Biochemist: The target is a cupin domain-containing protein from an unclassified Devosia: MAPSITHPGFLAGAWRDFPFEPFHPGVEICRLHDEGEGGAVALLRYAKGASVPRHLHQGIETILVLEGGQSDDAGSYGAGALVINPTDTSHAVASAQGCVVLIIWAKPVLMLTS

The starting binder is this antibody Fv: VH: EVKLVESEGGLVQPGSSMKFSCTASGFTFSSFLMAWVRQVPGKGLEWVANISGDGKVTDYLDSLKSRFIISRDNAKNILYLQMSSLKSEDTATYYCARDESLRGFDYWGQGTTLTVSS VL: DIVMTQSQKFMSTSVGDRVSVTCKASQNIDNYLAWYQQKPGQSPKALIYSASRRHSGVPDRFTGSGSGTDFTLTINNVQSEDLAYFCQQDMGMKDTFGGGTKLEIK

Modelled complex:
């Protein structure tokens, strides 16, 4: 039985020292736990002016904005915002300021052709 | 190791054009917003322009946007600054800088000097 | 545009002193404020981000504080290489720097 994975001091800023790697142009990822089709927990770091193309949420996507802000068709979300994207919804995301978010995927997203 | 290396500077006459390049290494270039920042001798830092990682979003110091064009080549890891209709007040050291989202400019090049003099 | 003001352009001090460099924003920038150090003939070096967080490798004698519009960089145990300090707001695509504060060290 695998033990729980813990990150003490996470909201106090421990995540600032976590390792990020490339994900999309202008966006980096730190995968905290990844079970593929069983879901994943990660941090995403958007550079200023970065965007993620329109994608379909094949399961619930939960986003907690840790710093900065991001936006989609429905609104703008600053630090401390909790955003829940229900299954079978889609959006494109942009971050003019840059941001770091905790993101939880119940299932992998499907990138939609533009 | 992150490195940013600007092309050689120069001495040009007013009204001339000049293009600087900055070669990046040691990181995934397209993951980061890149910037040009300049410093007039004896004065402070002045932000010139930003360009998003994918190159699609740019912004400029308002007084420069009609004469300066920032661009990038992500296949070659090169950042560019095209400057036209140069004036004496454009005389400065120009720095290539990497923006680390919400962390400011964490890496800077050595700087390259443009002198615009008649 | 957001204007960043460092009201003291020069500050006289001595090695070992404690000095405070101030920076004011023309509007609320929360904690999206960075500090840079520049030595003569060198590129700027990042010191502080998010108003109070030190970049890796920055000694703890540098302390950032403030939020909103008023920010302070406190330098303990000033050394002979401590020369110029710039603040920068990091709210969006435009990046605005303060005019800088130079330490004149005796």
């Amino acid at each position: 039985m695998a033990p729980s994975i813990t990150h003490p001091g996470f909201l106090a800023g421990a995540w600032r020292d976590f390792p990020f790697e490339p994900f999309h142009p202008g966006v980096e990822i730190c995968r905290l736990h990844d079970e593929g089709e069983g879901g994943a927990v990660a941090l995403l770091r958007y550079a200023k002016g970065a965007s993620v193309p329109r994608h379909l949420h094949q399961g619930i996507e939960t986003i907690l904005v840790l710093e900065g802000g991001q936006s989609d068709d429905a609104g703008s979300y600053g630090a401390g915002a909790l955003v829940i994207n229900p299954t079978d919804t889609s959006h494109a995301v942009a971050s003019a300021q840059g941001c770091v978010v905790l993101i939880i995927w119940a299932k992998p997203v499907l990138m939609l052709t533009s | 190791e992150v490195k940013l290396v600007e092309s050689e500077g120069g001495l040009v006459q007013p009204g001339s054009s000049m293009k600087f390049s900055c070669t990046a290494s040691g990181f995934t270039f397209s993951s980061f917003l890149m910037a040009w920042v300049r410093q007039v001798p004896g004065k402070g830092l002045e932000w010139v322009a930003n360009i998003s990682g994918d190159g699609k979003v740019t912004d400029y110091l308002d007084s420069l946007k009609s004469r300066f064009i920032i661009s990038r080549d992500n296949a070659k890891n090169i950042l560019y600054l095209q400057m036209s209709s140069l004036k004496s007040e454009d005389t400065a050291t120009y720095y290539c800088a990497r923006d680390e989202s919400l962390r400011g400019f964490d890496y800077w090049g050595q700087g390259t000097t443009l002198t615009v003099s008649s | 545009d957001i204007v960043m003001t460092q009201s003291q352009k020069f500050m006289s001090t001595s090695v070992g002193d404690r000095v405070s460099v101030t920076c004011k924003a023309s509007q609320n920038i929360d904690n999206y404020l960075a500090w840079y150090q520049q030595k003569p003939g060198q590129s700027p070096k990042a010191l502080i981000y998010s108003a109070s967080r030190r970049h890796s490798g920055v000694p703890d004698r540098f302390t950032g504080s403030g939020s909103g519009t008023d920010f302070t960089l406190t330098i303990n145990n000033v050394q002979s290489e401590d020369l110029a300090y710039f603040c920068q707001q990091d709210m969006g695509m435009k990046d605005t720097f303060g005019g800088g504060t130079k330490l004149e060290i005796k």

Where do they meet?

Structural biologist: Every structure and binding effect here is a computed estimate, untested by experiment. Numbering runs sequentially along each chain, and I mark antibody residues as heavy or light.

The site is mostly strands and loops. Target K48 forms salt bridges with light D90 and D95 and lies against heavy L33 and light M93. In CDR-H3, heavy E100 pairs with target R45, while heavy L102 nestles against target E67, G68 and Q97 through C99. CDR-H1 meets target P22, G26 and E28, and CDR-L2 reaches the helical target residue R16.

Biochemist: What does light G92→S do?

Structural biologist: The mutant ranks far lower than the start. This CDR-L3 glycine hydrogen-bonds to target K48 through its backbone. Serine may crowd the loop or change its shape, but no reliable complex emerges to confirm that. The start remains the parent, meaning the best design so far.

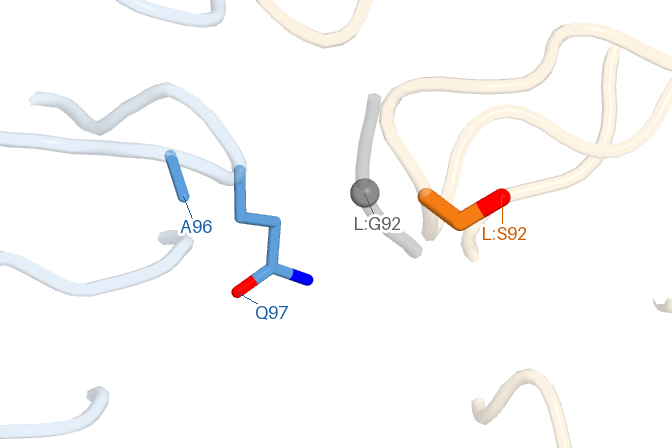
Light G92→S near target A96 and Q97, with old side chains gray, new ones orange and target residues blue in the close-ups. In every panel, a dashed line is a polar contact in that particular model; the description keeps to bonds found in a majority of the models.

Biochemist: And heavy G53→K?

Structural biologist: It brings a large predicted loss. The glycine, in CDR-H2, just grazes target G26, and the mutant cannot be placed with confidence. There is probably too little room for a long, charged side chain.

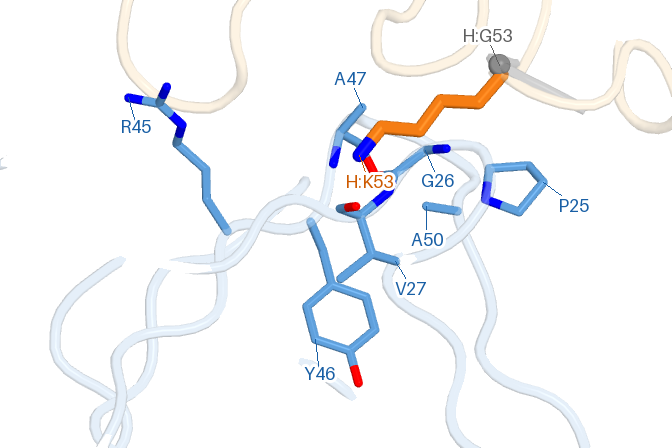
Heavy G53→K overlaid on the parent's pose, near target P25 and G26.

Biochemist: What about heavy S30→G + heavy G53→T + light Y49→F?

Structural biologist: The calculation strongly disfavors it. In the parent, heavy S30 shares a backbone hydrogen bond with target G26, and the framework residue light Y49 rests on target R16. The mutant's binding position is uncertain. Branched threonine might crowd heavy position 53, but the three effects cannot be separated.

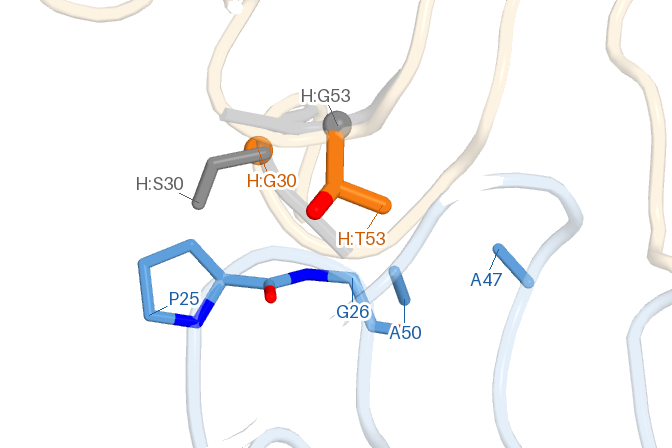
Heavy S30→G + heavy G53→T on the parent's pose, with target P25 and G26.

Biochemist: How does heavy D54→W + heavy V57→Y fare?

Structural biologist: It ranks much lower. Within CDR-H2, heavy D54 skims target P25 and S51, and heavy V57 skims target G49. Two aromatic side chains may be too bulky here, though there is no dependable model to show which matters.

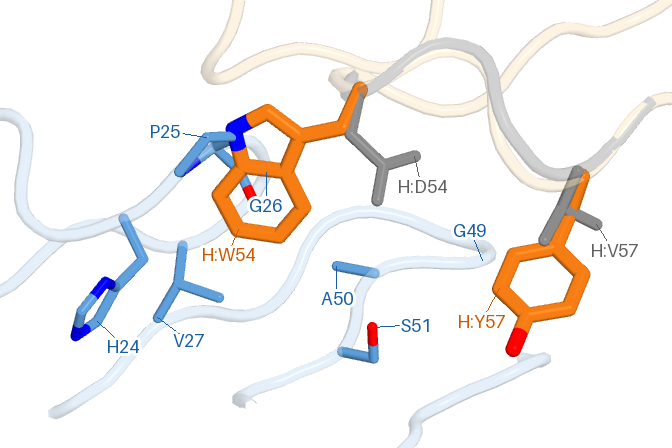
Heavy D54→W + heavy V57→Y on the parent's pose, beside target P25, G49 and S51.

Biochemist: What happens with heavy L102→N?

Structural biologist: The modelled interaction gets much weaker, and no convincing arrangement remains. Leucine covers the patch around target G68 and G98, where glycines leave the backbone accessible. Asparagine is shorter and polar, so it probably fills that space less well and costs more to remove from water.

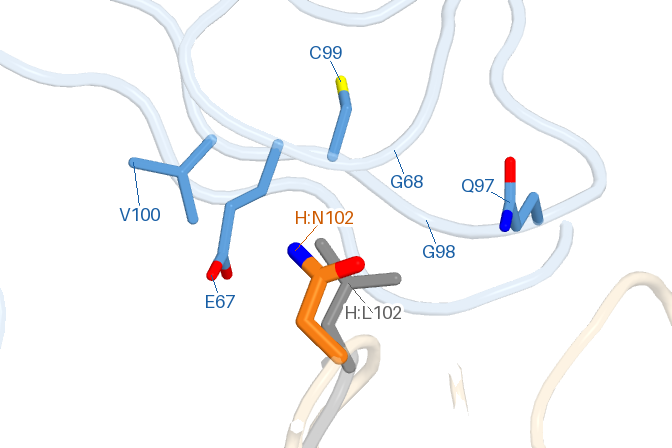
Heavy L102→N on the parent's pose, among target E67, G68 and Q97 through V100.

Biochemist: And heavy S52→A?

Structural biologist: That gives a predicted gain and becomes the parent. Both serine and alanine sit against target G49, so the contacts alone don't explain it. Perhaps CDR-H2 benefits from shedding a hydroxyl that has no hydrogen-bond partner on the target.

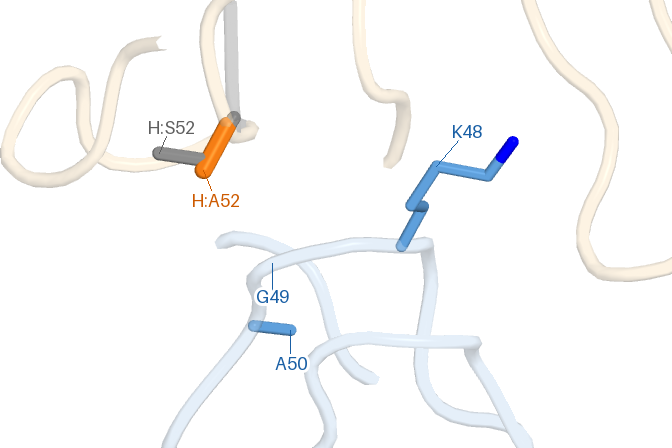
Heavy S52→A beside target K48, G49 and A50.

Biochemist: What does light D90→V do?

Structural biologist: It ranks far below the new parent. The CDR-L3 aspartate forms a salt bridge with target K48, and the mutant has no trustworthy placement. The likely cost is taking a negative charge away from an enclosed lysine without supplying a replacement.

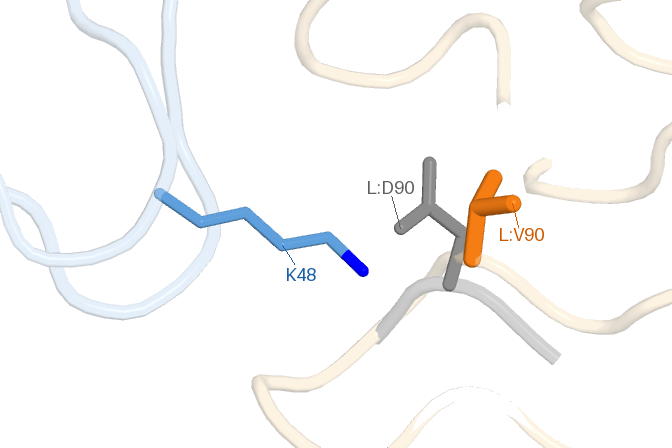
Light D90→V next to target K48.

Biochemist: How about heavy L33→M + heavy S101→D + heavy L102→I?

Structural biologist: The predicted loss is large. In the parent, heavy L33 touches target K48, heavy S101 lies against target R45 and hydrogen-bonds to the target Y46 backbone, and heavy L102 covers the glycine-rich patch. The new contacts are unresolved. Aspartate cannot donate a hydrogen bond as serine's hydroxyl can, and isoleucine branches differently from leucine, but any of the substitutions could be responsible.

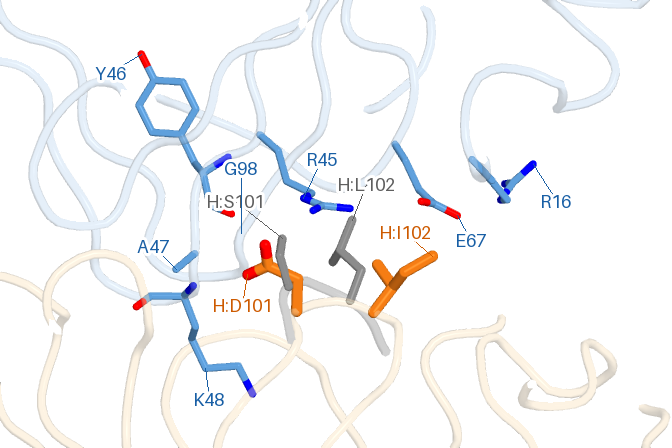
Heavy S101→D + heavy L102→I on the parent's pose, near target R45, Y46 and G98.

Biochemist: And heavy F32→L + heavy L33→M + heavy S101→E?

Structural biologist: This is also strongly disfavored, with no credible complex. Heavy F32 in CDR-H1 originally has only glancing contact with target E28 and A47. This mutant and the previous one share methionine at heavy 33 and an acid at heavy 101, making both suspects without isolating either.

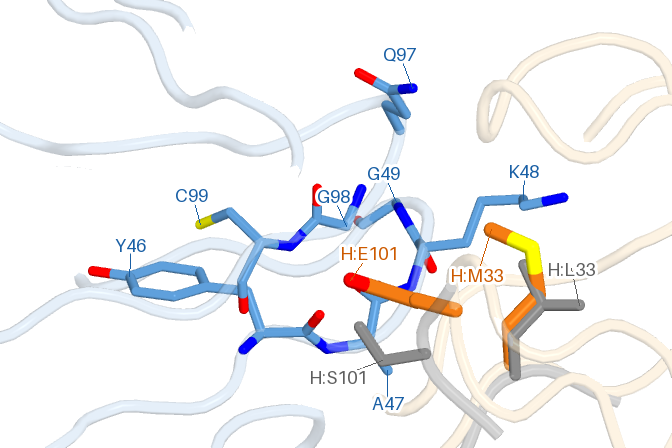
Heavy L33→M + heavy S101→E on the parent's pose, near target Y46, A47 and K48.

Biochemist: What comes of heavy S30→N + heavy G53→A?

Structural biologist: The modelled interaction gets stronger, and both substitutions join heavy A52 in the parent. Heavy N30 keeps the backbone hydrogen bond to target G26. Heavy A53 brushes target P25 and G26, where the preceding parent's glycine has no steady contact, so a methyl group seems to fit. The starting design's hydrogen bond from light S50 to target E67 also returns. Neither substitution can take sole credit.

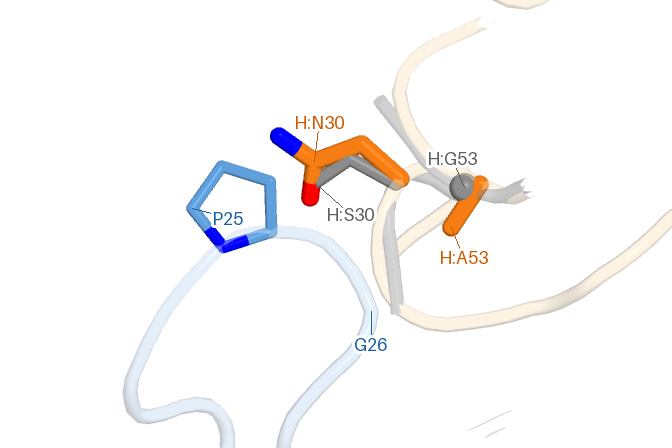
Heavy S30→N + heavy G53→A beside target P25 and G26.

Biochemist: What about heavy L33→E + heavy E100→Y + light R53→V?

Structural biologist: It ranks lower, and the antibody docks differently. Heavy 33 moves from target K48 to L110, heavy 100 trades its salt bridge with target R45 for packing against target P108, and light 53 moves from target R16 to P22. Losing the salt bridge may help unseat the original arrangement, but such a shift says little about each local fit.

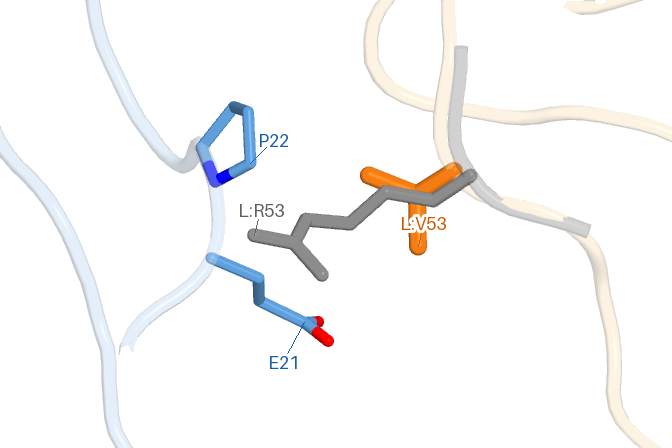
Light R53→V near target E21 and P22, with the parent overlaid on the mutant's pose.

Biochemist: And heavy D54→K?

Structural biologist: The calculation puts it far below the parent and cannot settle on a binding position. The aspartate's faint contacts with target P25 and S51 don't explain so large an effect. Either the charge reversal or the extra length could matter.

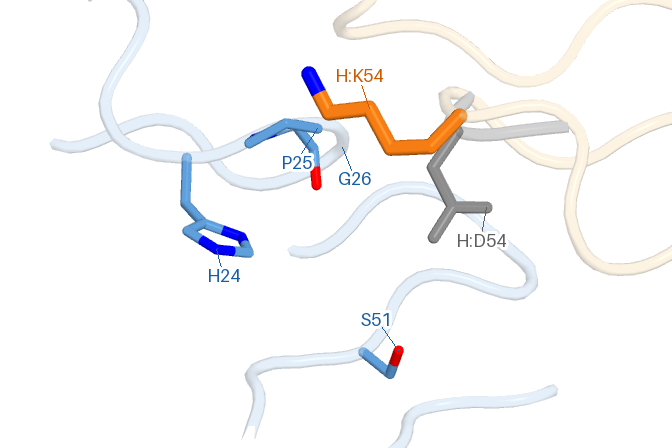
Heavy D54→K on the parent's pose, near target H24, P25 and S51.

Biochemist: How does heavy S31→R + heavy D54→W + light S50→F fare?

Structural biologist: It shows a large predicted loss. In the parent, heavy S31 sits against target E28, heavy D54 borders target P25, and light S50 hydrogen-bonds to target E67. All three side chains grow, and phenylalanine lacks the hydroxyl for that bond. Crowding is plausible, but the mutant's geometry is too uncertain to tell.

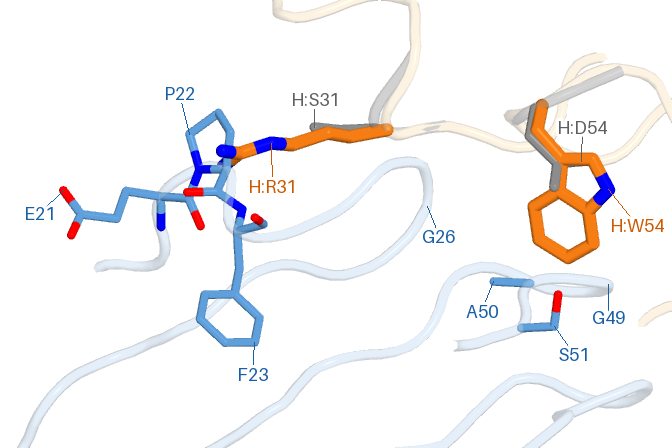
Heavy S31→R + heavy D54→W on the parent's pose, with target P22, G26 and S51.

Biochemist: What happens with heavy V57→I + light R53→Y + light M91→S?

Structural biologist: The calculation favors it, and all three carry forward. Heavy I57 rests against target G49, which valine hardly reaches. Light Y53 keeps CDR-L2 packed against target R16 while removing a positive charge beside it. Light S91 makes a backbone hydrogen bond to target Q97, which methionine makes in the starting design but not in the latest parent. Closer packing and less repulsion could both help, though their shares are unknown.

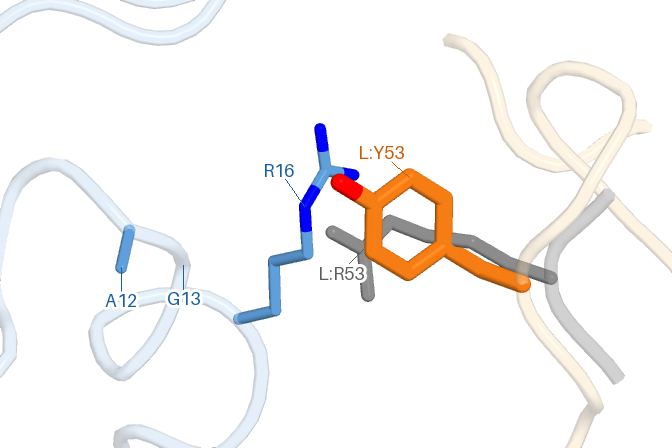
Light R53→Y beside target A12, G13 and R16.

Biochemist: And heavy D99→E?

Structural biologist: The ranking is essentially unchanged, so the parent stays. This CDR-H3 aspartate scarcely reaches target K48, whereas the longer glutamate packs against it and forms a salt bridge. Heavy E100 also gains packing with target R45, and heavy R103 no longer sits close to the like-charged target R16. Those changes look helpful, but target K48 may already have enough acidic partners.

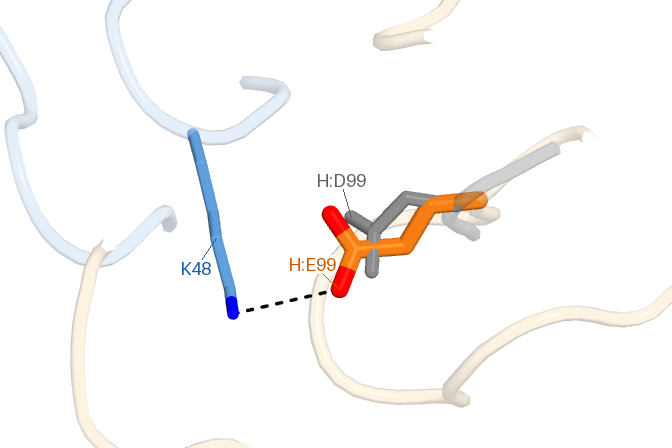
Heavy D99→E next to target K48.

Biochemist: What does heavy L102→Y do?

Structural biologist: The modelled interaction becomes far weaker, with no well-defined complex. Tyrosine's ring is probably too large for leucine's place between target G68 and G98. Together with the asparagine result, this suggests that both size and nonpolar character matter.

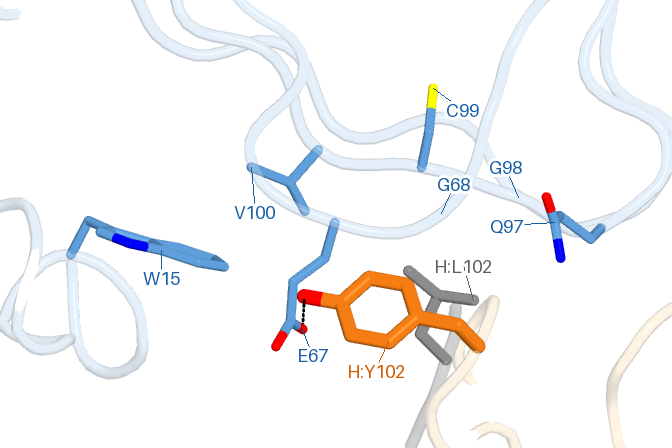
Heavy L102→Y on the parent's pose, among target W15, E67, G68 and G98.

Biochemist: How about heavy D99→E + light D90→Y?

Structural biologist: It ranks about level with the parent, which is kept. Light Y90 gives up the salt bridge and only grazes target K48, while heavy E99 forms a bridge to that lysine. Heavy E100 gains packing with target R45, and light Y32 loses packing with target G68. Given the large predicted loss for light D90→V, heavy E99 may be replacing the missing charge. That remains an inference, since the parent and the residue at light 90 both differ.

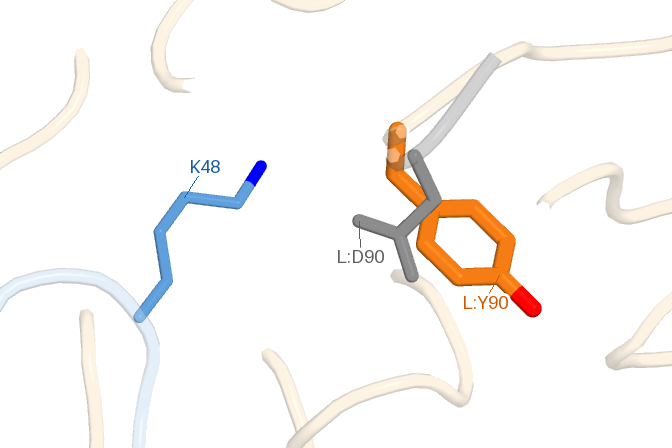
Light D90→Y next to target K48.

Biochemist: Which design ranks highest overall?

Structural biologist: The one carrying heavy S30→N + heavy S52→A + heavy G53→A + heavy V57→I + light R53→Y + light M91→S. It ranks far above the start, and its interface is predicted with confidence.

Its sequence is: VH: EVKLVESEGGLVQPGSSMKFSCTASGFTFNSFLMAWVRQVPGKGLEWVANIAADGKITDYLDSLKSRFIISRDNAKNILYLQMSSLKSEDTATYYCARDESLRGFDYWGQGTTLTVSS VL: DIVMTQSQKFMSTSVGDRVSVTCKASQNIDNYLAWYQQKPGQSPKALIYSASYRHSGVPDRFTGSGSGTDFTLTINNVQSEDLAYFCQQDSGMKDTFGGGTKLEIK

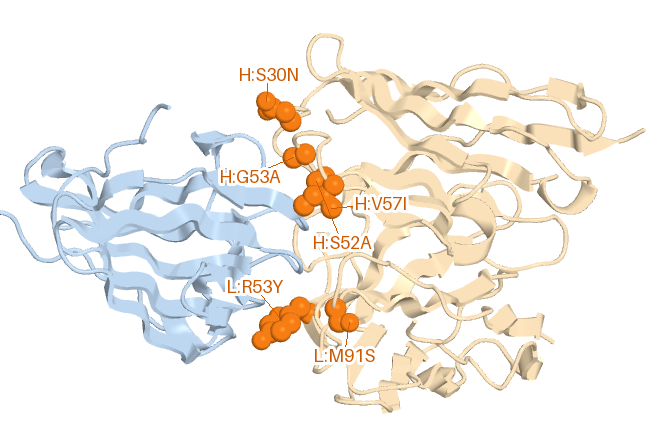
The whole final complex, with the target pale blue, the binder pale orange and side chains that differ from the start as orange spheres.

Biochemist: So what does this target want from a binder?

Structural biologist: The predictions favor acidic partners around target K48, supplied by light D90 and D95, with heavy E99 a possible stand-in for light D90. Heavy L33 and light M93 provide nonpolar packing there, and glycine is preferred to serine at light 92. In CDR-H3, the favored designs keep leucine at heavy 102, an acid at heavy 100 for target R45, and serine at heavy 101 for the target Y46 backbone. Light Y32 and S50 add hydrogen bonds to target G68 and E67.

The predicted gains lie around that core: alanine at heavy 52 and, within combinations, asparagine at heavy 30, alanine at heavy 53, isoleucine at heavy 57, serine at light 91 and a neutral tyrosine at light 53 facing target R16.

The calculations disfavor lysine at heavy 53 or 54, a polar or bulky replacement for heavy L102, and removing an acid from beside target K48 without compensation. Combinations that put aromatic bulk into CDR-H2 or an acid at heavy 101 also rank far lower.